A site that mixes exposed hydrophobic side chains with acidic and basic ones poses an awkward chemical problem: a binder must cover the greasy patches without stranding the charges beside them or bringing like charges together. Here that site is a helical surface on a DUF1476 domain-containing protein from Lichenibacterium, and the binder is a 116-residue nanobody. Nothing has been measured, and every structure and outcome is a computational prediction.

Target sequence: MTTFDDRERAFENLFAHDQDLAFRAQARRNRDIGLWAAGQLGQSGEAADLYASQVLMASVEKGGTEAVIAKVREDLARHGVAVSDHQIRHRMDEMLASAIDHVKHD

Starting nanobody: QVQLVESGGGLVRTGGSLRLSCAASGSHAVILRAKWYRQAPGLQREWIATIRADGVKQYASSVEGRFTGSRENEETVYLYLNNLEPEDTAVYYCEVKNLLSLKTYWGQGTQVTVSS

Modelled complex:
């Protein structure tokens, strides 16, 4: 039998864990779209990783998914690659599904 | 490689305050998010706070209003512990997820002891 404090702590730990899973899935998705975009920019290795981290940082600094889409679209356009916001969002939706599966198995 | 160092623990009287620090170092040691946990002797580890790089902060009900997290810079977070009670006596741990690698790191812990 658990005390009230034990039940409250257990609930809060679970809630914090679920919030962390969602945040981790979104972070992975944002990194993955960044890696995809880095490939379109001709980057590989550490350069691609650093680009992907910049894409992820854009989401945390400038307001989530729309900031990622805008950054990727603008960077690709400067490199001569035309991709619409819709096409980027579609890729991100597919990547989110994969990211959720990945973080659940951590 | 990323290393975490927690600091700022100590002995304080009831009603006192402390500032805990969690500092990441190494190549590309940017913090994506930090979580604070504590563990009192004989008890399970308890989540107490989350501080995300996007500014979101979350607290356990047992510390809300008394503890405040902040991000000092990309590599350092603080946890301010105010109005401390003997029940807050525990080892406090920081868990960090690195932005670039998405890997999770833990610190060694820092002891907080609150005397009556």
């Amino acid at each position: 039998m658990t005390t009230f404090d034990d039940r409250e702590r257990a609930f809060e730990n679970l809630f914090a864990h679920d919030q962390d899973l969602a945040f981790r899935a979104q972070a992975r998705r944002n990194r993955d779209i960044g890696l995809w975009a880095a490939g379109q920019l001709g980057q590989s290795g550490e350069a691609a990783d650093l680009y992907a981290s910049q894409v992820l940082m854009a989401s945390v600094e400038k307001g989530g998914t729309e900031a990622v889409i805008a950054k990727v679209r603008e960077d690709l356009a400067r490199h001569g690659v035309a991709v619409s916001d819709h096409q980027i969002r579609h890729r991100m939706d597919e990547m989110l599904a994969s990211a959720i599966d990945h973080v659940k198995h951590d | 490689q990323v290393q975490l160092v927690e600091s700022g623990g100590g002995l304080v009287r009831t009603g006192g305050s402390l500032r805990l620090s969690c500092a990441a170092s190494g190549s590309h040691a940017v913090i994506l998010r930090a979580k604070w946990y504590r563990q009192a002797p004989g008890l399970q580890r308890e989540w107490i706070a989350t501080i995300r790089a996007d500014g979101v902060k979350q607290y356990a009900s047992s510390v809300e209003g008394r503890f405040t997290g902040s991000r000092e810079n990309e590599e350092t977070v603080y946890l301010y512990l105010n109005n401390l009670e003997p029940e807050d006596t525990a080892v406090y741990y920081c868990e960090v997820k690195n932005l670039l690698s998405l890997k999770t790191y833990w610190g060694q812990g820092t002891q907080v002891t609150v005397s009556s």

Numbering runs sequentially along each chain and follows no antibody scheme. In the starting model, the nanobody's three CDR loops gather around the target's Phe23, Leu56 and Val60, while its framework lies along the target helix from Glu8 to Ala16. Each design makes one substitution in the parent, the best design so far, and is compared with it.

## Design 1: L32I

There is reason to expect that L32I makes binding much weaker. In the parent, Leu32 of CDR1 packs against the target's Phe23 and Leu56. Isoleucine has the same size and similar hydrophobicity, but branches closer to the backbone. The variant has no reliable bound arrangement from which to read contacts, so we can only infer that shape matters here. The parent stays.

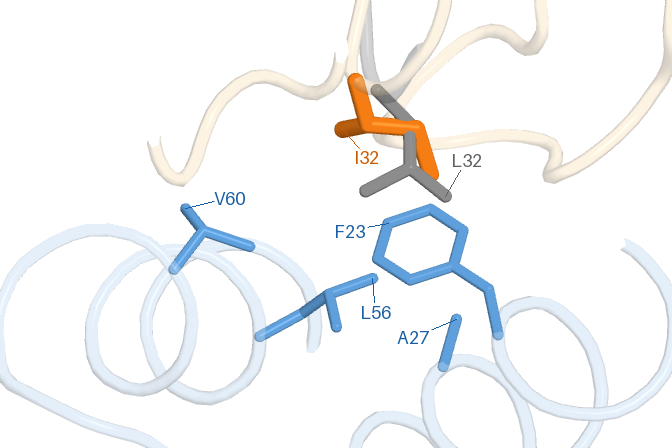
L32I laid onto the parent's pose, with the old side chain gray, the new one orange and the target's Phe23, Ala27, Leu56 and Val60 blue. Only one of the repeated predictions is pictured each time, with dashes for its possible hydrogen bonds; the discussion ignores those that don't recur across predictions.

## Design 2: L99E

With L99E, predicted affinity is maintained. Leu99 of CDR3 lies against the target's Ser53, Leu56 and Met57, whereas glutamate rests on the target's Ala27 and makes a backbone hydrogen bond with its Arg31.

Other contacts shift too. The binder's Val30 gains the target's Met57, for example, while the salt bridge from binder Lys35 to target Asp20 disappears. Gains and losses may roughly cancel, and Leu99 is kept.

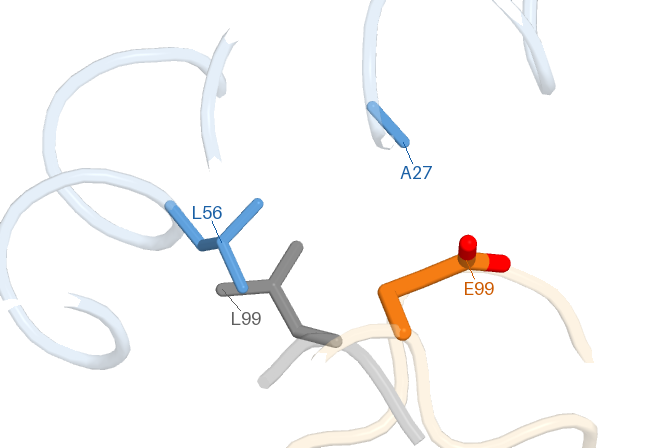
L99E with the parent laid onto the new pose, beside the target's Ala27 and Leu56.

## Design 3: L32M

The L32M variant is predicted to be a far worse binder than the parent. Methionine is hydrophobic, but longer, unbranched and more flexible than the leucine that touches the target's Phe23 and Leu56. No convincing complex emerges, which again suggests that hydrophobicity alone is not enough.

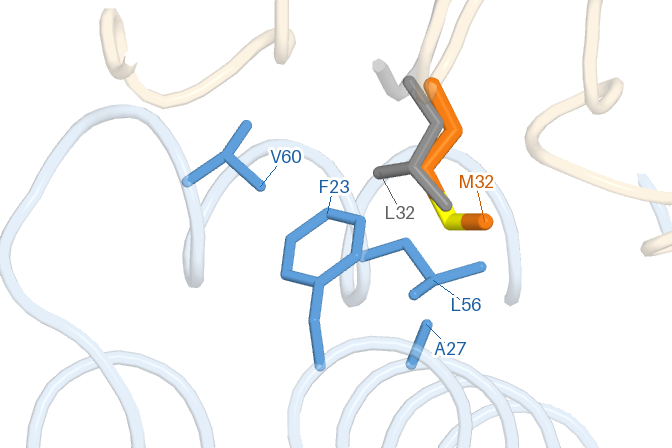
L32M with the target's Phe23, Ala27, Leu56 and Val60.

## Design 4: H28F

H28F is expected to weaken binding greatly. His28 of CDR1 hydrogen-bonds to the target's Glu46 and leans on its Leu50. Phenylalanine keeps a flat ring but has no nitrogens to make that bond. The lost polar contact is a plausible cause, although the variant's placement is too uncertain to confirm it. Histidine remains.

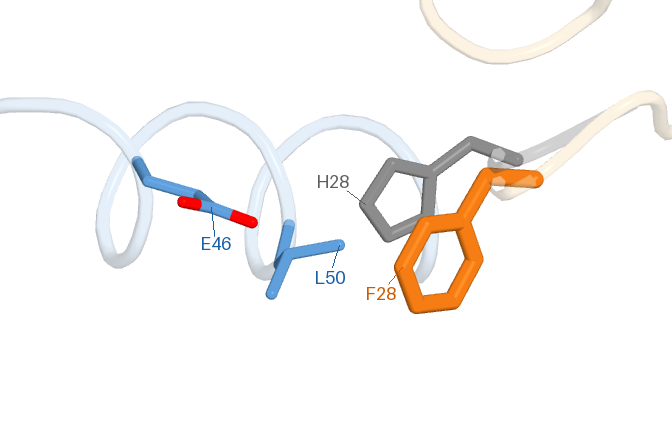
H28F laid onto the parent's pose, near the target's Glu46 and Leu50.

## Design 5: R33S

For R33S, computed affinity falls sharply. Arg33 of CDR1 does two jobs, forming a salt bridge with the target's Asp20 and packing against its Phe23. Serine is neutral and probably too short for either. The variant finds no dependable pose, and this one substitution cannot tell us which job matters more. Arginine stays.

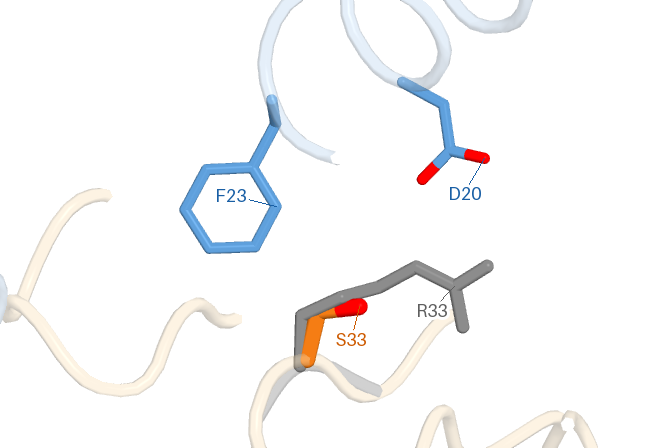
R33S laid onto the parent's pose, near the target's Asp20 and Phe23.

## Design 6: L32F

The L32F variant looks, in prediction, like a much worse binder than the parent. It puts a larger, rigid ring where leucine meets the target's Phe23 and Leu56, and the bound arrangement is again uncertain. Isoleucine, methionine and phenylalanine all fare badly, so leucine's particular shape seems to be needed, either against the target or to support its own loop.

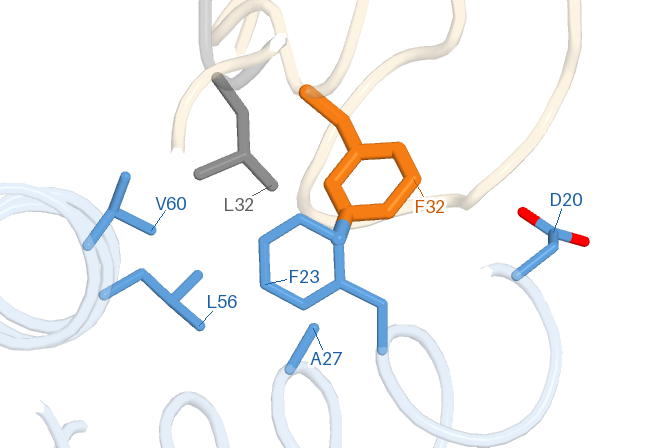
L32F with the target's Asp20, Phe23, Ala27, Leu56 and Val60.

## Design 7: D54W

There is reason to expect far weaker binding from D54W. Asp54 of CDR2 touches the target's Val60, and a hydrophobic partner might seem a natural match for valine. Tryptophan is very bulky, however, and may not fit. With no trustworthy pose, that remains a guess, and the starting design is still the parent.

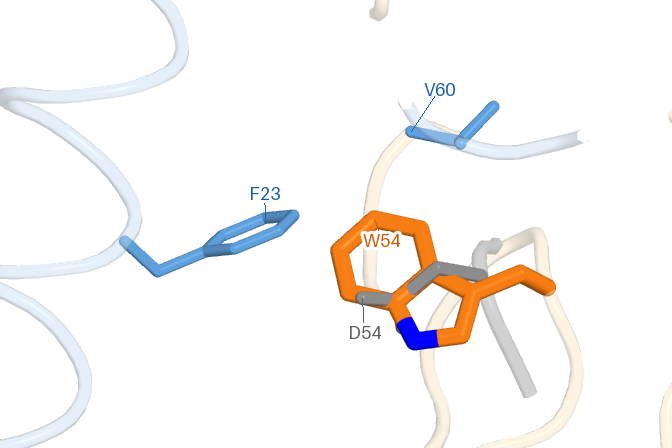
D54W laid onto the parent's pose, near the target's Phe23 and Val60.

## Design 8: L100S

With L100S, predicted affinity improves. Leu100 of CDR3 sits against the target's Asp49, a poor pairing of hydrocarbon and carboxylate. Ser100 gives up that contact and makes a backbone hydrogen bond with the target's Arg31, while binder Arg33 gains packing on target Asp20. A small polar residue may spare the acid a greasy neighbour and let the loop settle differently. This design becomes the parent.

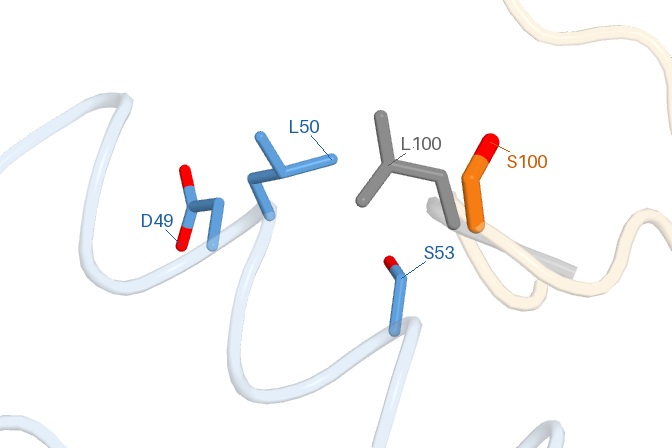
L100S with the target's Asp49, Leu50 and Ser53.

## Design 9: K97L

The K97L variant is predicted to be a better binder than its parent. Lys97 of CDR3 forms a salt bridge with the target's terminal Asp106, but also presses against its Arg24, placing two positive charges together. Leucine keeps the packing on Arg24 and adds the target's Phe23. Relief from repulsion and extra nonpolar contact apparently outweigh the lost bridge.

The binder's Leu32 also regains target Leu56, and its Leu102 reaches target Ala27. Both contacts gained with L100S disappear, so neither seems essential. The new parent carries L100S+K97L.

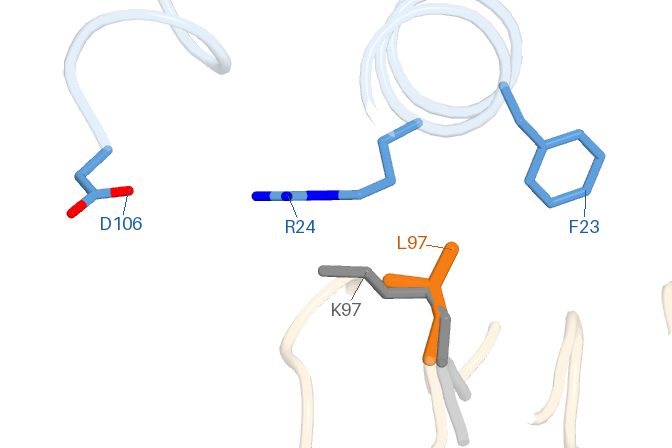
K97L with the target's Phe23, Arg24 and Asp106.

## Design 10: D54W

On this parent, D54W is expected to make binding much weaker. This time the contacts can be read. Where aspartate touches only the target's Val60, tryptophan also spreads over its Met57 and Glu61. Meanwhile, binder Leu32 leaves target Leu56 and binder Ala53 leaves target Val60. The ring may gain its own contacts by disturbing the surrounding fit, and it is not kept.

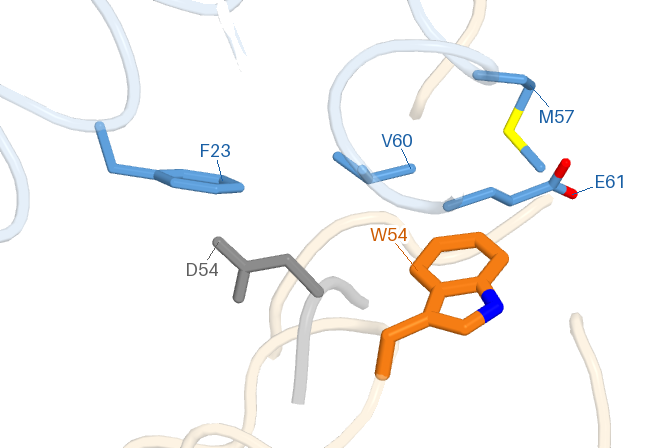
D54W with the target's Phe23, Met57, Val60 and Glu61.

## Design 11: R52T

For R52T, modelled affinity drops steeply. Both arginine and threonine at this CDR2 position touch the target's Phe23, and the only loss elsewhere is the packing of binder Lys35 on target Asp20. The contacts hardly explain so large an effect. Arginine's long chain and flat, charged tip may cover an aromatic ring better than threonine can. Arg52 is retained.

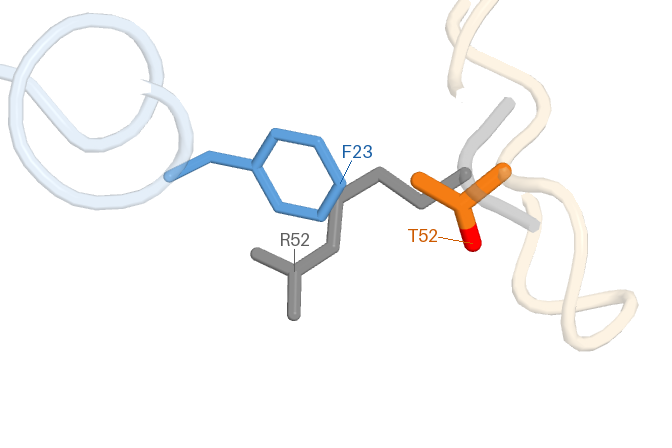
R52T with the target's Phe23.

## Design 12: T104D

The T104D variant is predicted to bind neither better nor worse than the parent. Thr104 of CDR3 has no consistent partner, whereas aspartate forms a salt bridge with the target's Arg24. Binder Leu32, however, loses target Leu56. Salt bridges near solvent often yield little, because both charges must give up favorable contact with water. Threonine stays.

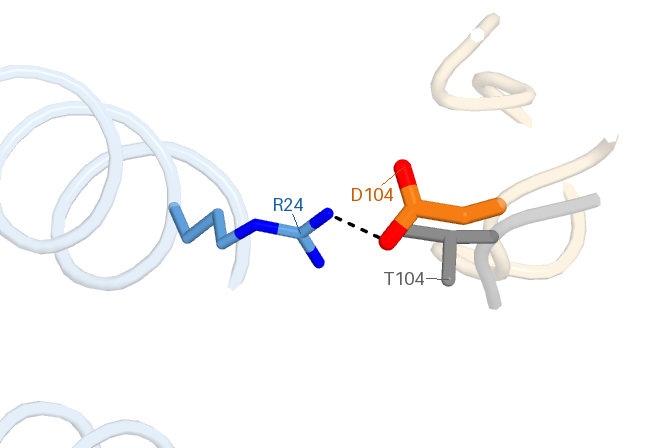
T104D with the target's Arg24.

## Design 13: D54L

There is reason to expect that D54L weakens binding. Leucine keeps aspartate's contact with the target's Val60 and adds its Glu61, setting hydrocarbon against an acid. Binder Ala53 loses target Val60, and binder Glu74 is no longer close to the like-charged target Glu61. The penalty is milder than tryptophan's, consistent with a position that dislikes hydrophobic bulk. Aspartate is kept.

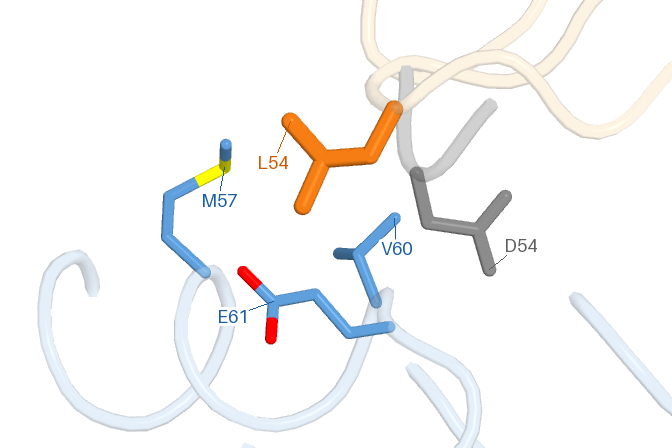
D54L with the parent laid onto the new pose, beside the target's Met57, Val60 and Glu61.

## Design 14: S101E

With S101E, computed affinity holds steady. Ser101 of CDR3 only grazes the target's Arg31, and glutamate does the same, forming no salt bridge despite its opposite charge. Binder Leu102 gains target Leu56 while binder Ala53 loses target Val60, apparently an even exchange. The parent is unchanged.

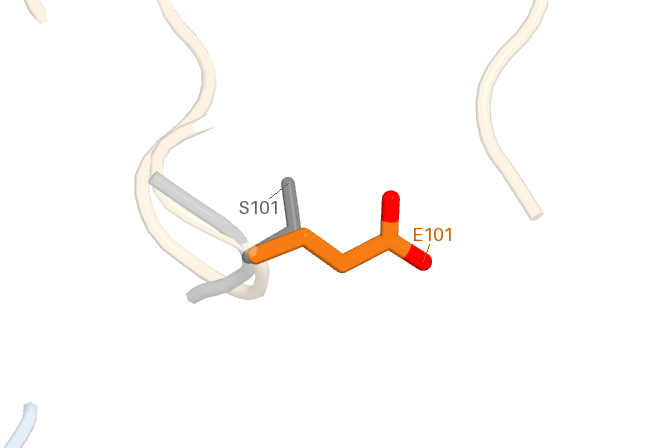
S101E, with no target residue close enough to be drawn.

## Design 15: D54S

The D54S variant is predicted to bind about as well as the parent. Serine scarcely reaches the target's Val60, against which aspartate packs, so neither that packing nor the negative charge seems necessary.

Binder Ala53 again leaves target Val60, and binder Glu74 again parts from target Glu61. Because these changes accompany serine, leucine and tryptophan alike, they cannot alone explain the differing outcomes. A small, polar side chain is the likelier requirement. Asp54 stays.

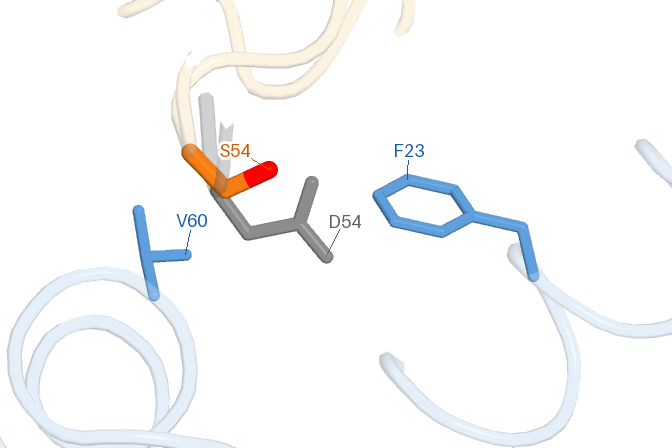
D54S with the target's Phe23 and Val60.

## Design 16: S101T

S101T is expected to leave binding neither stronger nor weaker. Threonine adds a methyl group but, like serine, only brushes the target's Arg31, and no other contact changes. Together with the glutamate variant, this suggests a position facing mostly solvent. Serine is kept.

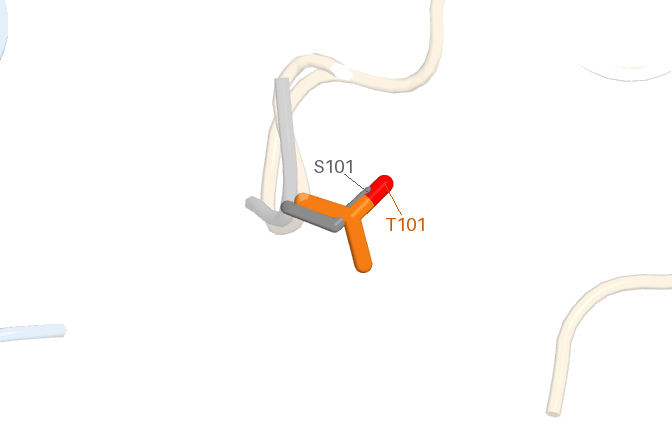
S101T, with no target residue near enough to be shown.

## What the predictions favor

The best design overall is Design 9, carrying K97L+L100S. It is predicted to bind far better than the starting nanobody, and its interface is modelled with confidence.

Final nanobody: QVQLVESGGGLVRTGGSLRLSCAASGSHAVILRAKWYRQAPGLQREWIATIRADGVKQYASSVEGRFTGSRENEETVYLYLNNLEPEDTAVYYCEVLNLSSLKTYWGQGTQVTVSS

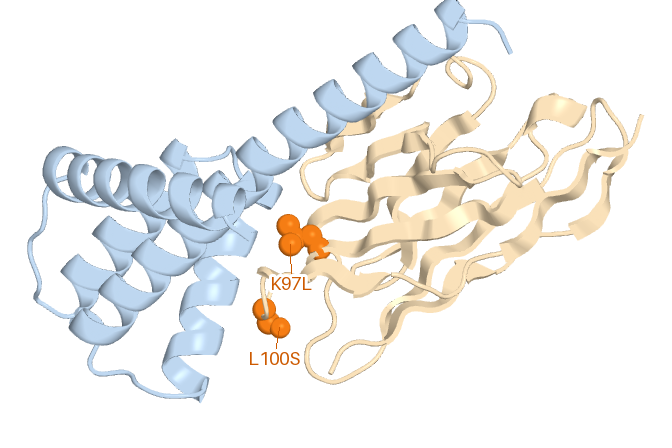
The whole final complex, with the target pale blue, the binder pale orange and the side chains that differ from the start as orange spheres.

The core of the interface surrounds the target's Phe23, Asp20 and Leu56. The predictions favor binder arginines at 33 and 52 against Phe23, with Arg33 and Lys35 pairing with Asp20. They favor leucine specifically at binder position 32, and leucine over lysine at 97, beside the target's Phe23 and Arg24. Binder His28 is worth preserving over phenylalanine, although its original contacts are absent from the final model.

The binder's Leu102 covers the target's Ala27, Arg28 and Arg31, while framework Glu46, Trp47 and Ser61 hold the target helix from Glu8 to Ala16, though none of these is tested. Leu99 also packs against the target, yet tolerates glutamate.

At the margins, the predictions favor small polar residues: serine at binder position 100, and aspartate or serine at 54. Added acids at 101 or 104 bring no predicted benefit. Avoid hydrophobic bulk at 54 and 100, a positive charge at 97, shortening either core arginine, and assuming that another hydrophobic residue can stand in for Leu32.